# A minibinder against a Bacillaceae acyl-CoA dehydrogenase family protein

The binder covers a helical surface of its target, where aromatic and aliphatic side chains lie alongside a few charged ones. The target is an acyl-CoA dehydrogenase family protein from Bacillaceae, and the sequence shown may be just one domain of it. The minibinder has 79 residues and meets this surface with strands and loops.

Target sequence: DKKIENVVFNQIINDHLKPNIRQIDEKAYYPKEFLNAVGKAGFFSSNFLQMEDARCGELYIIEETAKFCMTSAFTLWCHLAALASFRLSNNPYINNHLLPFFESGDVLTGTGLS

Starting binder: FLNFLFNTKYIPILGEKGMELISIKKLERMVKNAEEIIEVRHDAKLRLYLAIFRYRGERRAVFVTEKLARELGLDKYAQ

This is the structural model for those sequences.
Amino acid sequence: DKKIENVVFNQIINDHLKPNIRQIDEKAYYPKEFLNAVGKAGFFSSNFLQMEDARCGELYIIEETAKFCMTSAFTLWCHLAALASFRLSNNPYINNHLLPFFESGDVLTGTGLS
Amino acid sequence: FLNFLFNTKYIPILGEKGMELISIKKLERMVKNAEEIIEVRHDAKLRLYLAIFRYRGERRAVFVTEKLARELGLDKYAQ
Repeated sequence: DKKIENVVFNQIINDHLKPNIRQIDEKAYYPKEFLNAVGKAGFFSSNFLQMEDARCGELYIIEETAKFCMTSAFTLWCHLAALASFRLSNNPYINNHLLPFFESGDVLTGTGLS
Repeated sequence: FLNFLFNTKYIPILGEKGMELISIKKLERMVKNAEEIIEVRHDAKLRLYLAIFRYRGERRAVFVTEKLARELGLDKYAQ
């Protein structure tokens, strides 16, 4: 386990998810603050996603988020899926000019489920 | 962008080393051949299931619609 990354993610949950769960669940509030914080901490970066410690990977952040908020876990899931799709494109424009903004959390993807 | 993925027979699945896009047909085979269904959570407001299962020694996580969950037999594991 990479306990440093786990502590950082749990702190993000405590600071940016837990205080907002009611608004997210009751008012369909997009969890922007949470997702921005996750991205700024590096959890969307290619370096993090290639780490050998599976317990600090995308599965961990989805599982931990889902413990408190399925809506936020699904929103996070959608963002991770968009990143994976961009990386699979092998498009130099996407990879060089768009992907870094999505990895930082400054540009967030939405969900299209209805 | 994600509307396109859900409309095209492909679905994101998350493994211990990252997320990939697989066909729904492959997802069906993975669930049918899963070593263990670890946890299934249903959210009626989202109309989604989150399923966590083990396939070939690795944990996998997927969000699926209520319809797909029924087709995969995952709905019976939800509590």

Every structure and outcome described here is a computational prediction, not a measurement. Each round makes substitutions in the incumbent, the best design so far, and is judged against it. Substitutions always refer to the binder.

## Strands 4 and 5 and the adjoining loop

Q: Round 1 makes R59W in strand 5. How does it fare?

A: It underperforms in silico. The binder's arginine packs against target L59 and forms a salt bridge with target E63. Tryptophan has no charge to offer that glutamate, and the binder adopts a different pose, with the indole against target L98, F102 and V107. The salt bridge may help set the binder's position, and these new hydrophobic contacts apparently do not compensate for leaving it. The starting design stays the incumbent.

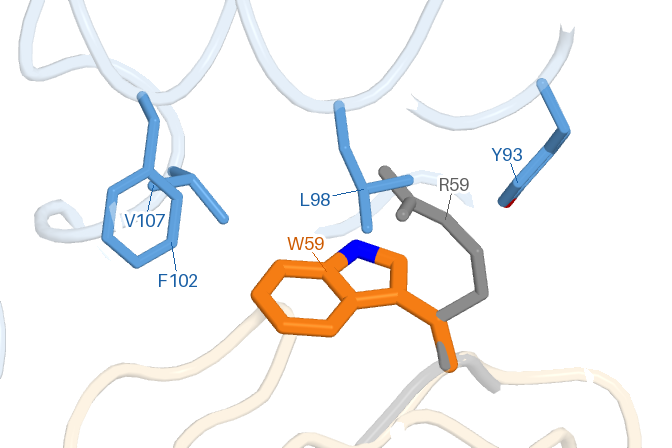
R59W near target Y93, L98, F102 and V107, with the old binder laid onto the new pose, the old side chain gray, the new one orange and target residues blue. Throughout, dashed lines are the polar contacts of just the one model drawn; the description keeps to bonds found in a majority of the models.

Q: What happens in round 2, with R59P at the same position?

A: The predicted effect is negative. Proline gives up both of arginine's contacts and touches target L113 in a shifted pose. Binder L14 also loses target I62, binder L21 loses target S85, and binder M19 loses its backbone hydrogen bond to target E58. Proline suits strands poorly because it lacks a backbone NH, but since tryptophan also does worse, the missing charge is a plausible common cause.

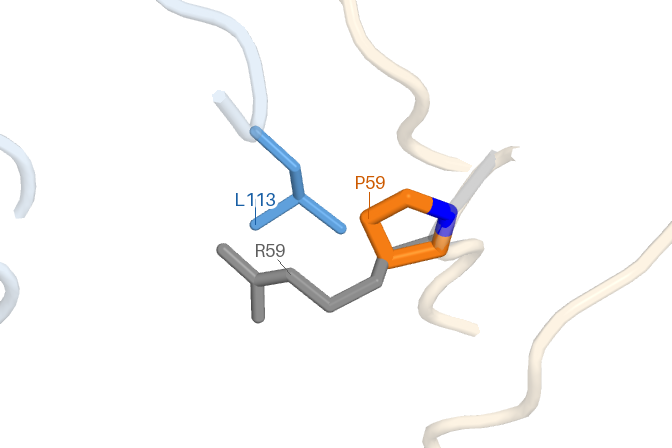
R59P beside target L113, with the old binder laid onto the new pose.

Q: Round 3 changes two neighbouring loop residues, K45S/L46F. What does the model predict?

A: Weaker binding is predicted. The binder's lysine hydrogen-bonds to the backbone of target D25, whereas the short serine makes no lasting contact. Leucine lies against target M70 and T71, and phenylalanine keeps only T71. Farther away, binder L14 loses target W77, and binder L21 loses target S85 and L88. Lost reach or an ill-fitting ring could be responsible, and the pair is discarded without separating them.

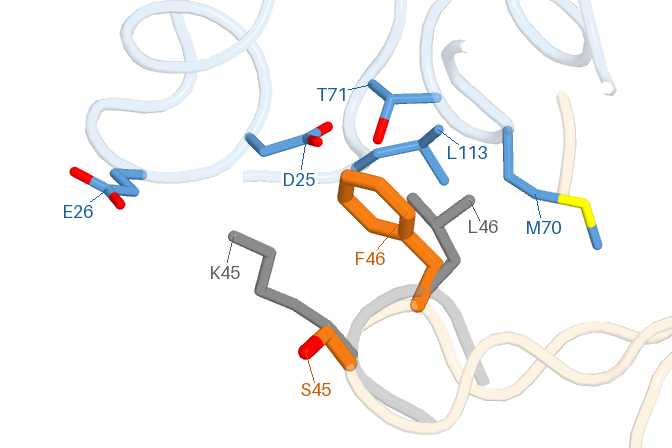
K45S/L46F with target D25, E26, M70, T71 and L113.

Q: Round 4 puts valine into strands 4 and 5 with I52V/F63V. What is the result?

A: This design is far less likely to bind, by the model. In the incumbent, binder I52 rests against target E63, while binder F63 fits among target M70, A73, F74 and W77. With both side chains shortened, the model cannot place the binder reliably, so no new contacts can be described. Removing a ring from such a hydrophobic cluster is the likelier cause, though neither substitution is tested alone. The starting design remains the incumbent.

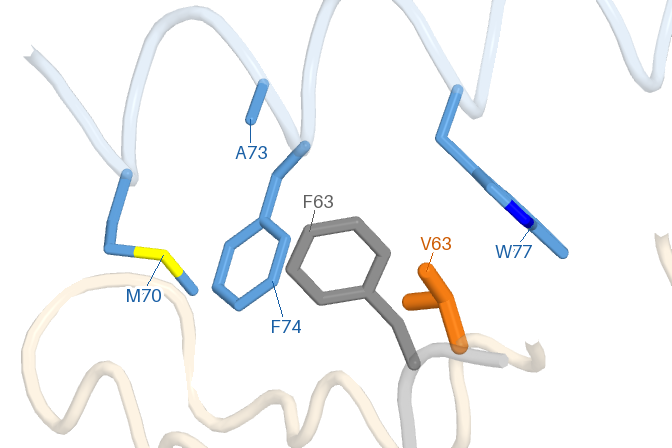
F63V with target M70, A73, F74 and W77.

## The N-terminal loop and strand 1

Q: How does N3E, in the N-terminal loop, compare in round 5?

A: The predicted effect is neutral. Neither asparagine nor glutamate stays in contact with the target, so the added charge has no evident partner. Binder L21 loses its contact with target S85 at no apparent cost. The substitution is not kept.

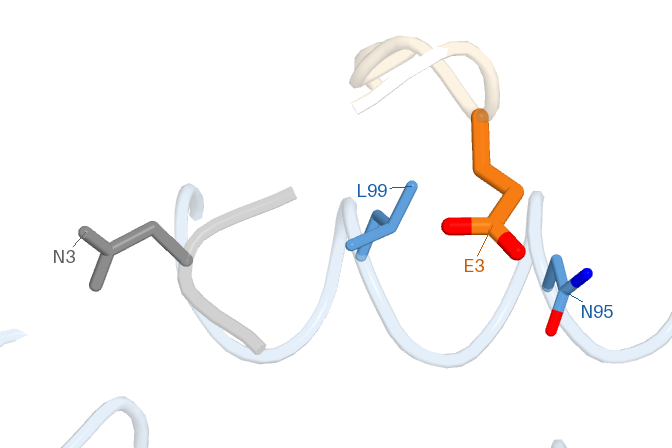
N3E near target N95 and L99, with the old binder laid onto the new pose.

Q: Round 6 makes P12W in strand 1. What follows?

A: The design is predicted to bind more tightly. Proline touches target W77 and A81, and tryptophan keeps both while extending to target A84 and S85. Small side chains on a helix leave room for a broad ring, which may explain the gain, as may removing proline from a strand.

Elsewhere, binder R41 gains packing against target A66, and binder L50 against target I62. Binder L21 lets go of target S85 and L88, and binder R59 of target L59. P12W is carried forward in the new incumbent.

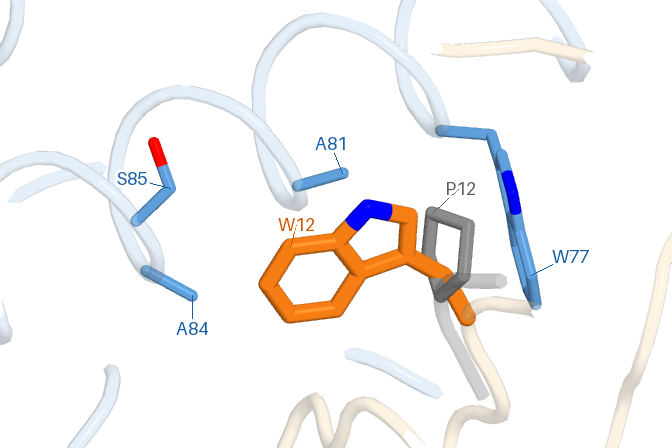
P12W with target W77, A81, A84 and S85.

## Around target M70, F74 and W77

Q: Round 7 pairs a strand 3 substitution with a loop substitution, D43S/L46I. How does the pair do?

A: It outperforms the incumbent in silico. Serine packs against target M70 just as aspartate does, but without placing a negative charge beside a nonpolar side chain. In the incumbent, binder L46 now touches only M70, whereas isoleucine reaches target M70, T71 and F74. Both the removed charge and the wider packing could help, and this round cannot divide the credit. Both join W12 in the new incumbent.

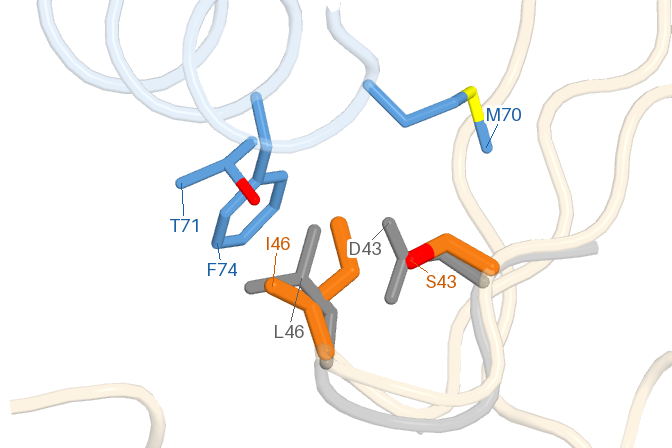
D43S/L46I with target M70, T71 and F74.

Q: What does I13V, in strand 1, do in round 8?

A: Predicted binding is about the same. Isoleucine only grazes target W77, and so does valine. Adjacent side chains in a strand generally point to opposite faces, so this position may face away from the surface that binder W12 covers. The incumbent keeps I13.

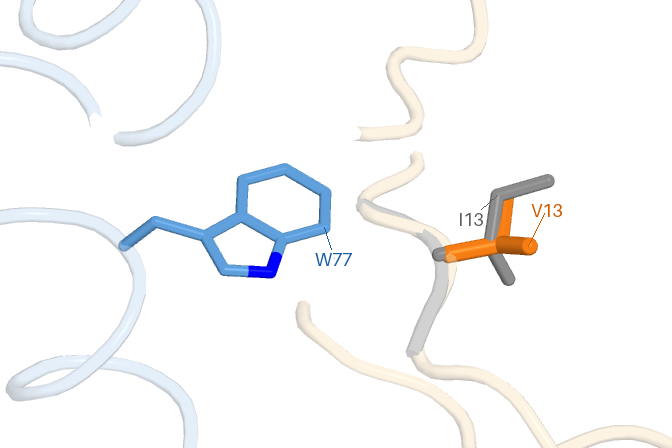
I13V near target W77.

Q: Round 9 introduces a charge into strand 4 with L48R. What is the outcome?

A: The design performs on a par with the incumbent in silico. Leucine and arginine both pack against target F74. Arginine's hydrocarbon stem can probably stand in for leucine while its charged tip remains exposed to water. With no advantage, it is not adopted.

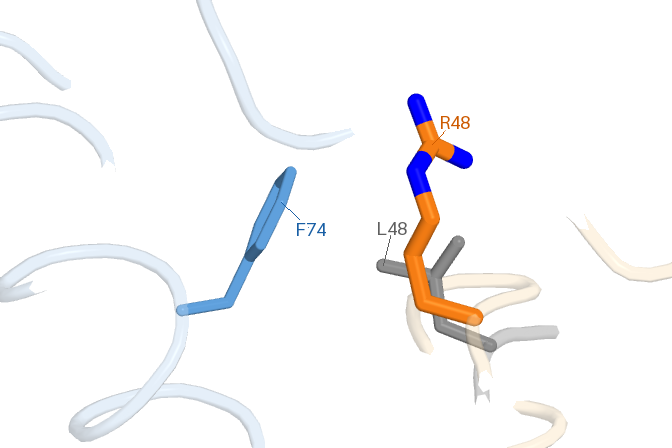
L48R with target F74.

Q: Round 10 removes a charge from strand 5 with R60M. Does the prediction move?

A: There is no appreciable change. Both arginine and methionine merely brush target L59. Unlike its neighbour R59, binder R60 has no salt bridge to the target to lose, which may explain the tolerance. The incumbent stands.

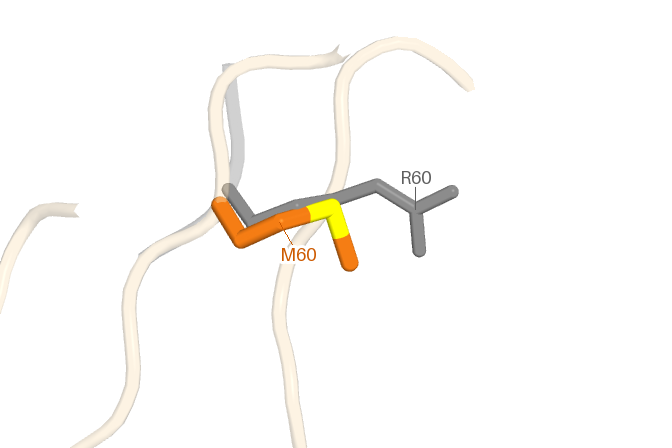
R60M, with no target residue close enough to be drawn.

## The binder's loops and nearby strand positions

Q: Round 11 makes two loop substitutions, L5M/K45R. How do they fare?

A: The design is about as likely to bind, by the model. Methionine retains leucine's packing against target F74 and C78 and adds target A81. The incumbent's lysine simply rests against target D25, while arginine adds a salt bridge and a hydrogen bond to that residue's backbone. The richer contacts do not explain the flat result, although exposed polar pairs often gain little because they compete with water. Neither substitution is kept.

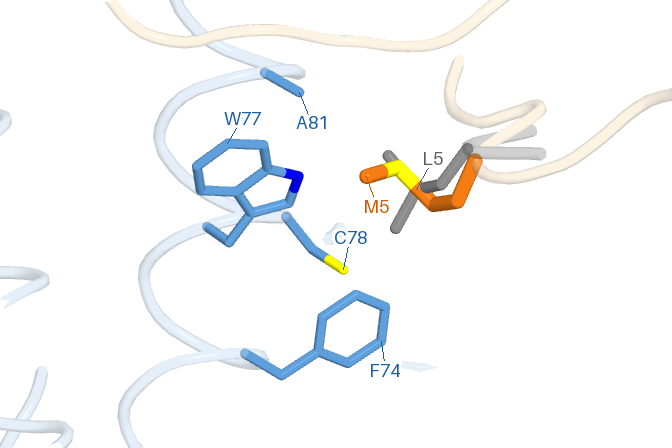
L5M with target F74, W77, C78 and A81.

Q: What comes of F1M/H42F, at the N-terminus and in strand 3, in round 12?

A: Their predicted effect is negligible. Binder F1 has no persistent target contact in the incumbent, and methionine finds none here. At binder position 42, histidine and phenylalanine both make only glancing contact with target M70. Neither position seems engaged enough to matter, and the incumbent is unchanged.

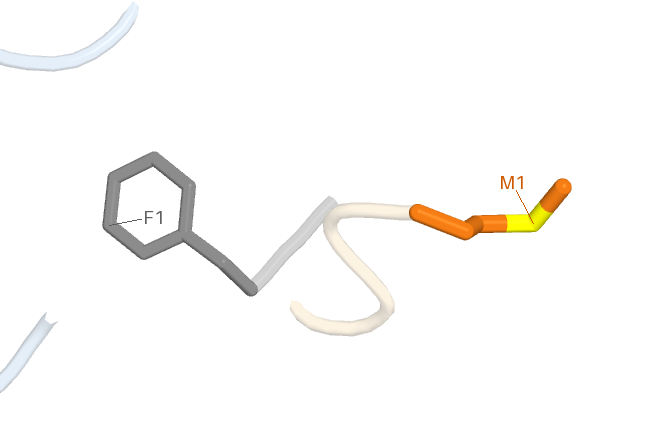
F1M, with the old binder laid onto the new pose and no target residue close enough to be drawn.

Q: Round 13 combines I46L/R60Y. How does it compare?

A: This variant underperforms in silico. Returning to leucine preserves contact with target M70 but gives up target T71 and F74. Tyrosine, like the arginine it replaces, scarcely reaches target L59. The narrower loop packing is the visible difference, but an effect of the bulky tyrosine cannot be excluded. Both substitutions are dropped.

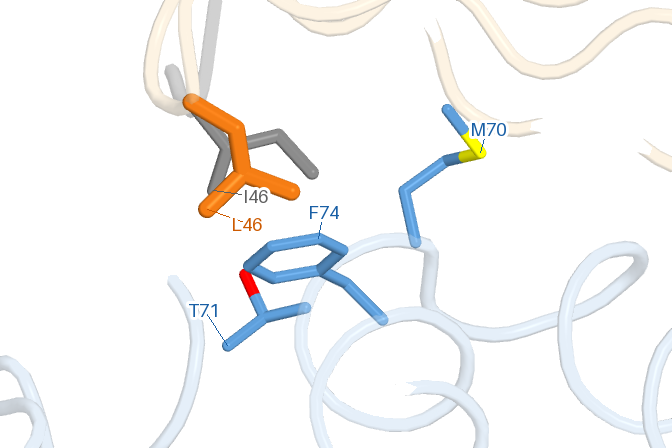
I46L with target M70, T71 and F74.

Q: Round 14 shortens an N-terminal side chain with L2A. What is the effect?

A: Predicted binding holds level. The binder's leucine lies against target F74, and alanine keeps no stable contact. Several other binder residues still cover that ring, which may make this one dispensable. The incumbent retains L2.

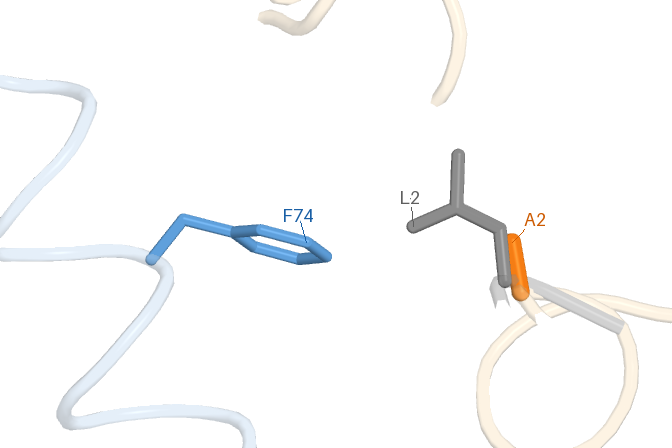
L2A near target F74.

Q: In round 15, the same loop receives F6L. What happens?

A: The variant roughly matches the incumbent in silico. The binder's phenylalanine packs against target F74, while leucine does not stay in touch with the target. As in round 14, this loop seems able to spare one contact with the ring. F6L is not carried forward.

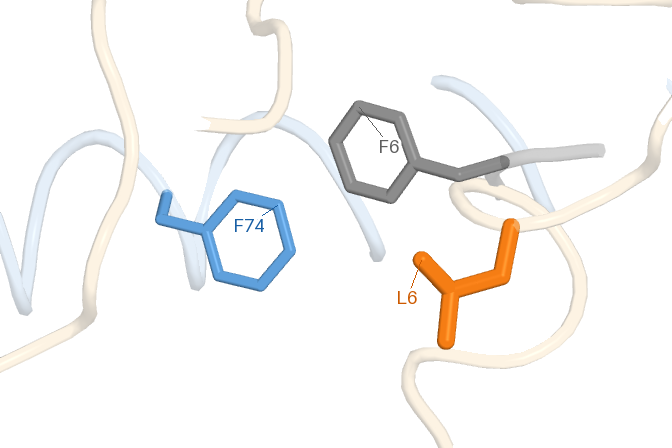
F6L near target F74.

Q: Round 16 tests F1M/I46L. What does the model make of it?

A: The overall predicted effect is neutral. Methionine now packs against target C78 and L113, where phenylalanine has no lasting contact. Leucine loses target T71 but keeps target M70 and F74, and binder K45 gains a hydrogen bond to the backbone of target I24. Keeping F74 may distinguish this result from round 13, though the new contacts or the absence of Y60 could do so too. Isoleucine is therefore not shown to be essential, and the incumbent stays.

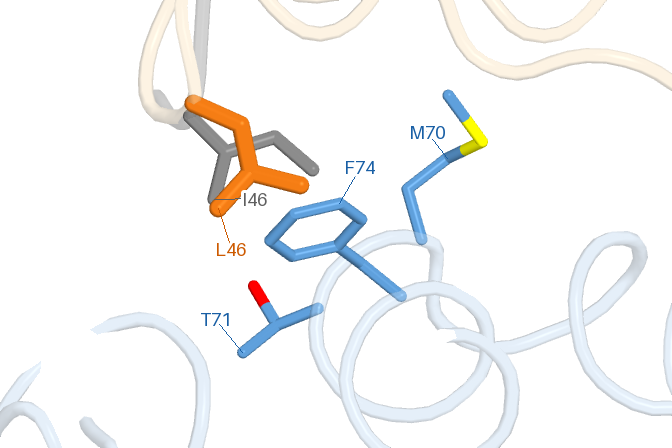
I46L with target M70, T71 and F74.

## The whole interface

The best design is the incumbent from round 7, carrying P12W/D43S/L46I. It is far more likely to bind than the starting design, by the model, and its interface is predicted with confidence.

Final binder: FLNFLFNTKYIWILGEKGMELISIKKLERMVKNAEEIIEVRHSAKIRLYLAIFRYRGERRAVFVTEKLARELGLDKYAQ

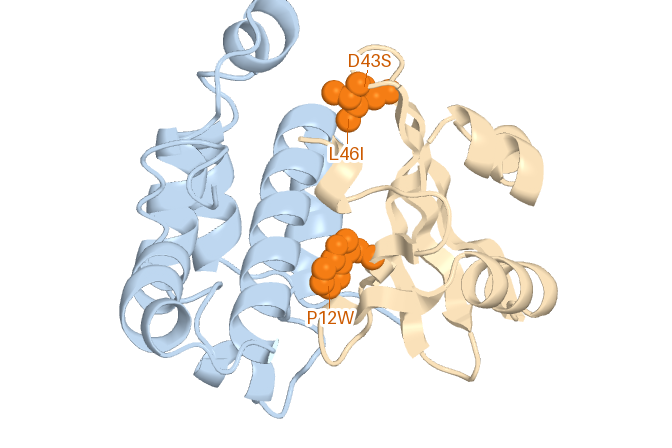
The whole final complex, with the target pale blue, the binder pale orange and the side chains that differ from the start as orange spheres.

The predictions favor broad hydrophobic coverage of the target from M70 to A84. At binder position 12 they favor tryptophan, spanning target W77, A81 and A84. Binder F63 sits among target M70, A73, F74 and W77, with binder L14, M19 and L50 extending the nonpolar surface. Beside target M70, the favored combination is a small, uncharged serine at binder position 43 and an aliphatic residue at 46 that also reaches target F74. At binder position 59, arginine pairing with target E63 is preferred to tryptophan or proline.

The models argue against replacing that arginine with either residue, against shrinking binder I52 and F63 together, and against the pairs K45S/L46F and I46L/R60Y. The N-terminal loop and binder positions 13, 42 and 48 tolerate the substitutions tried, but those changes bring no predicted gain, even where they add contacts.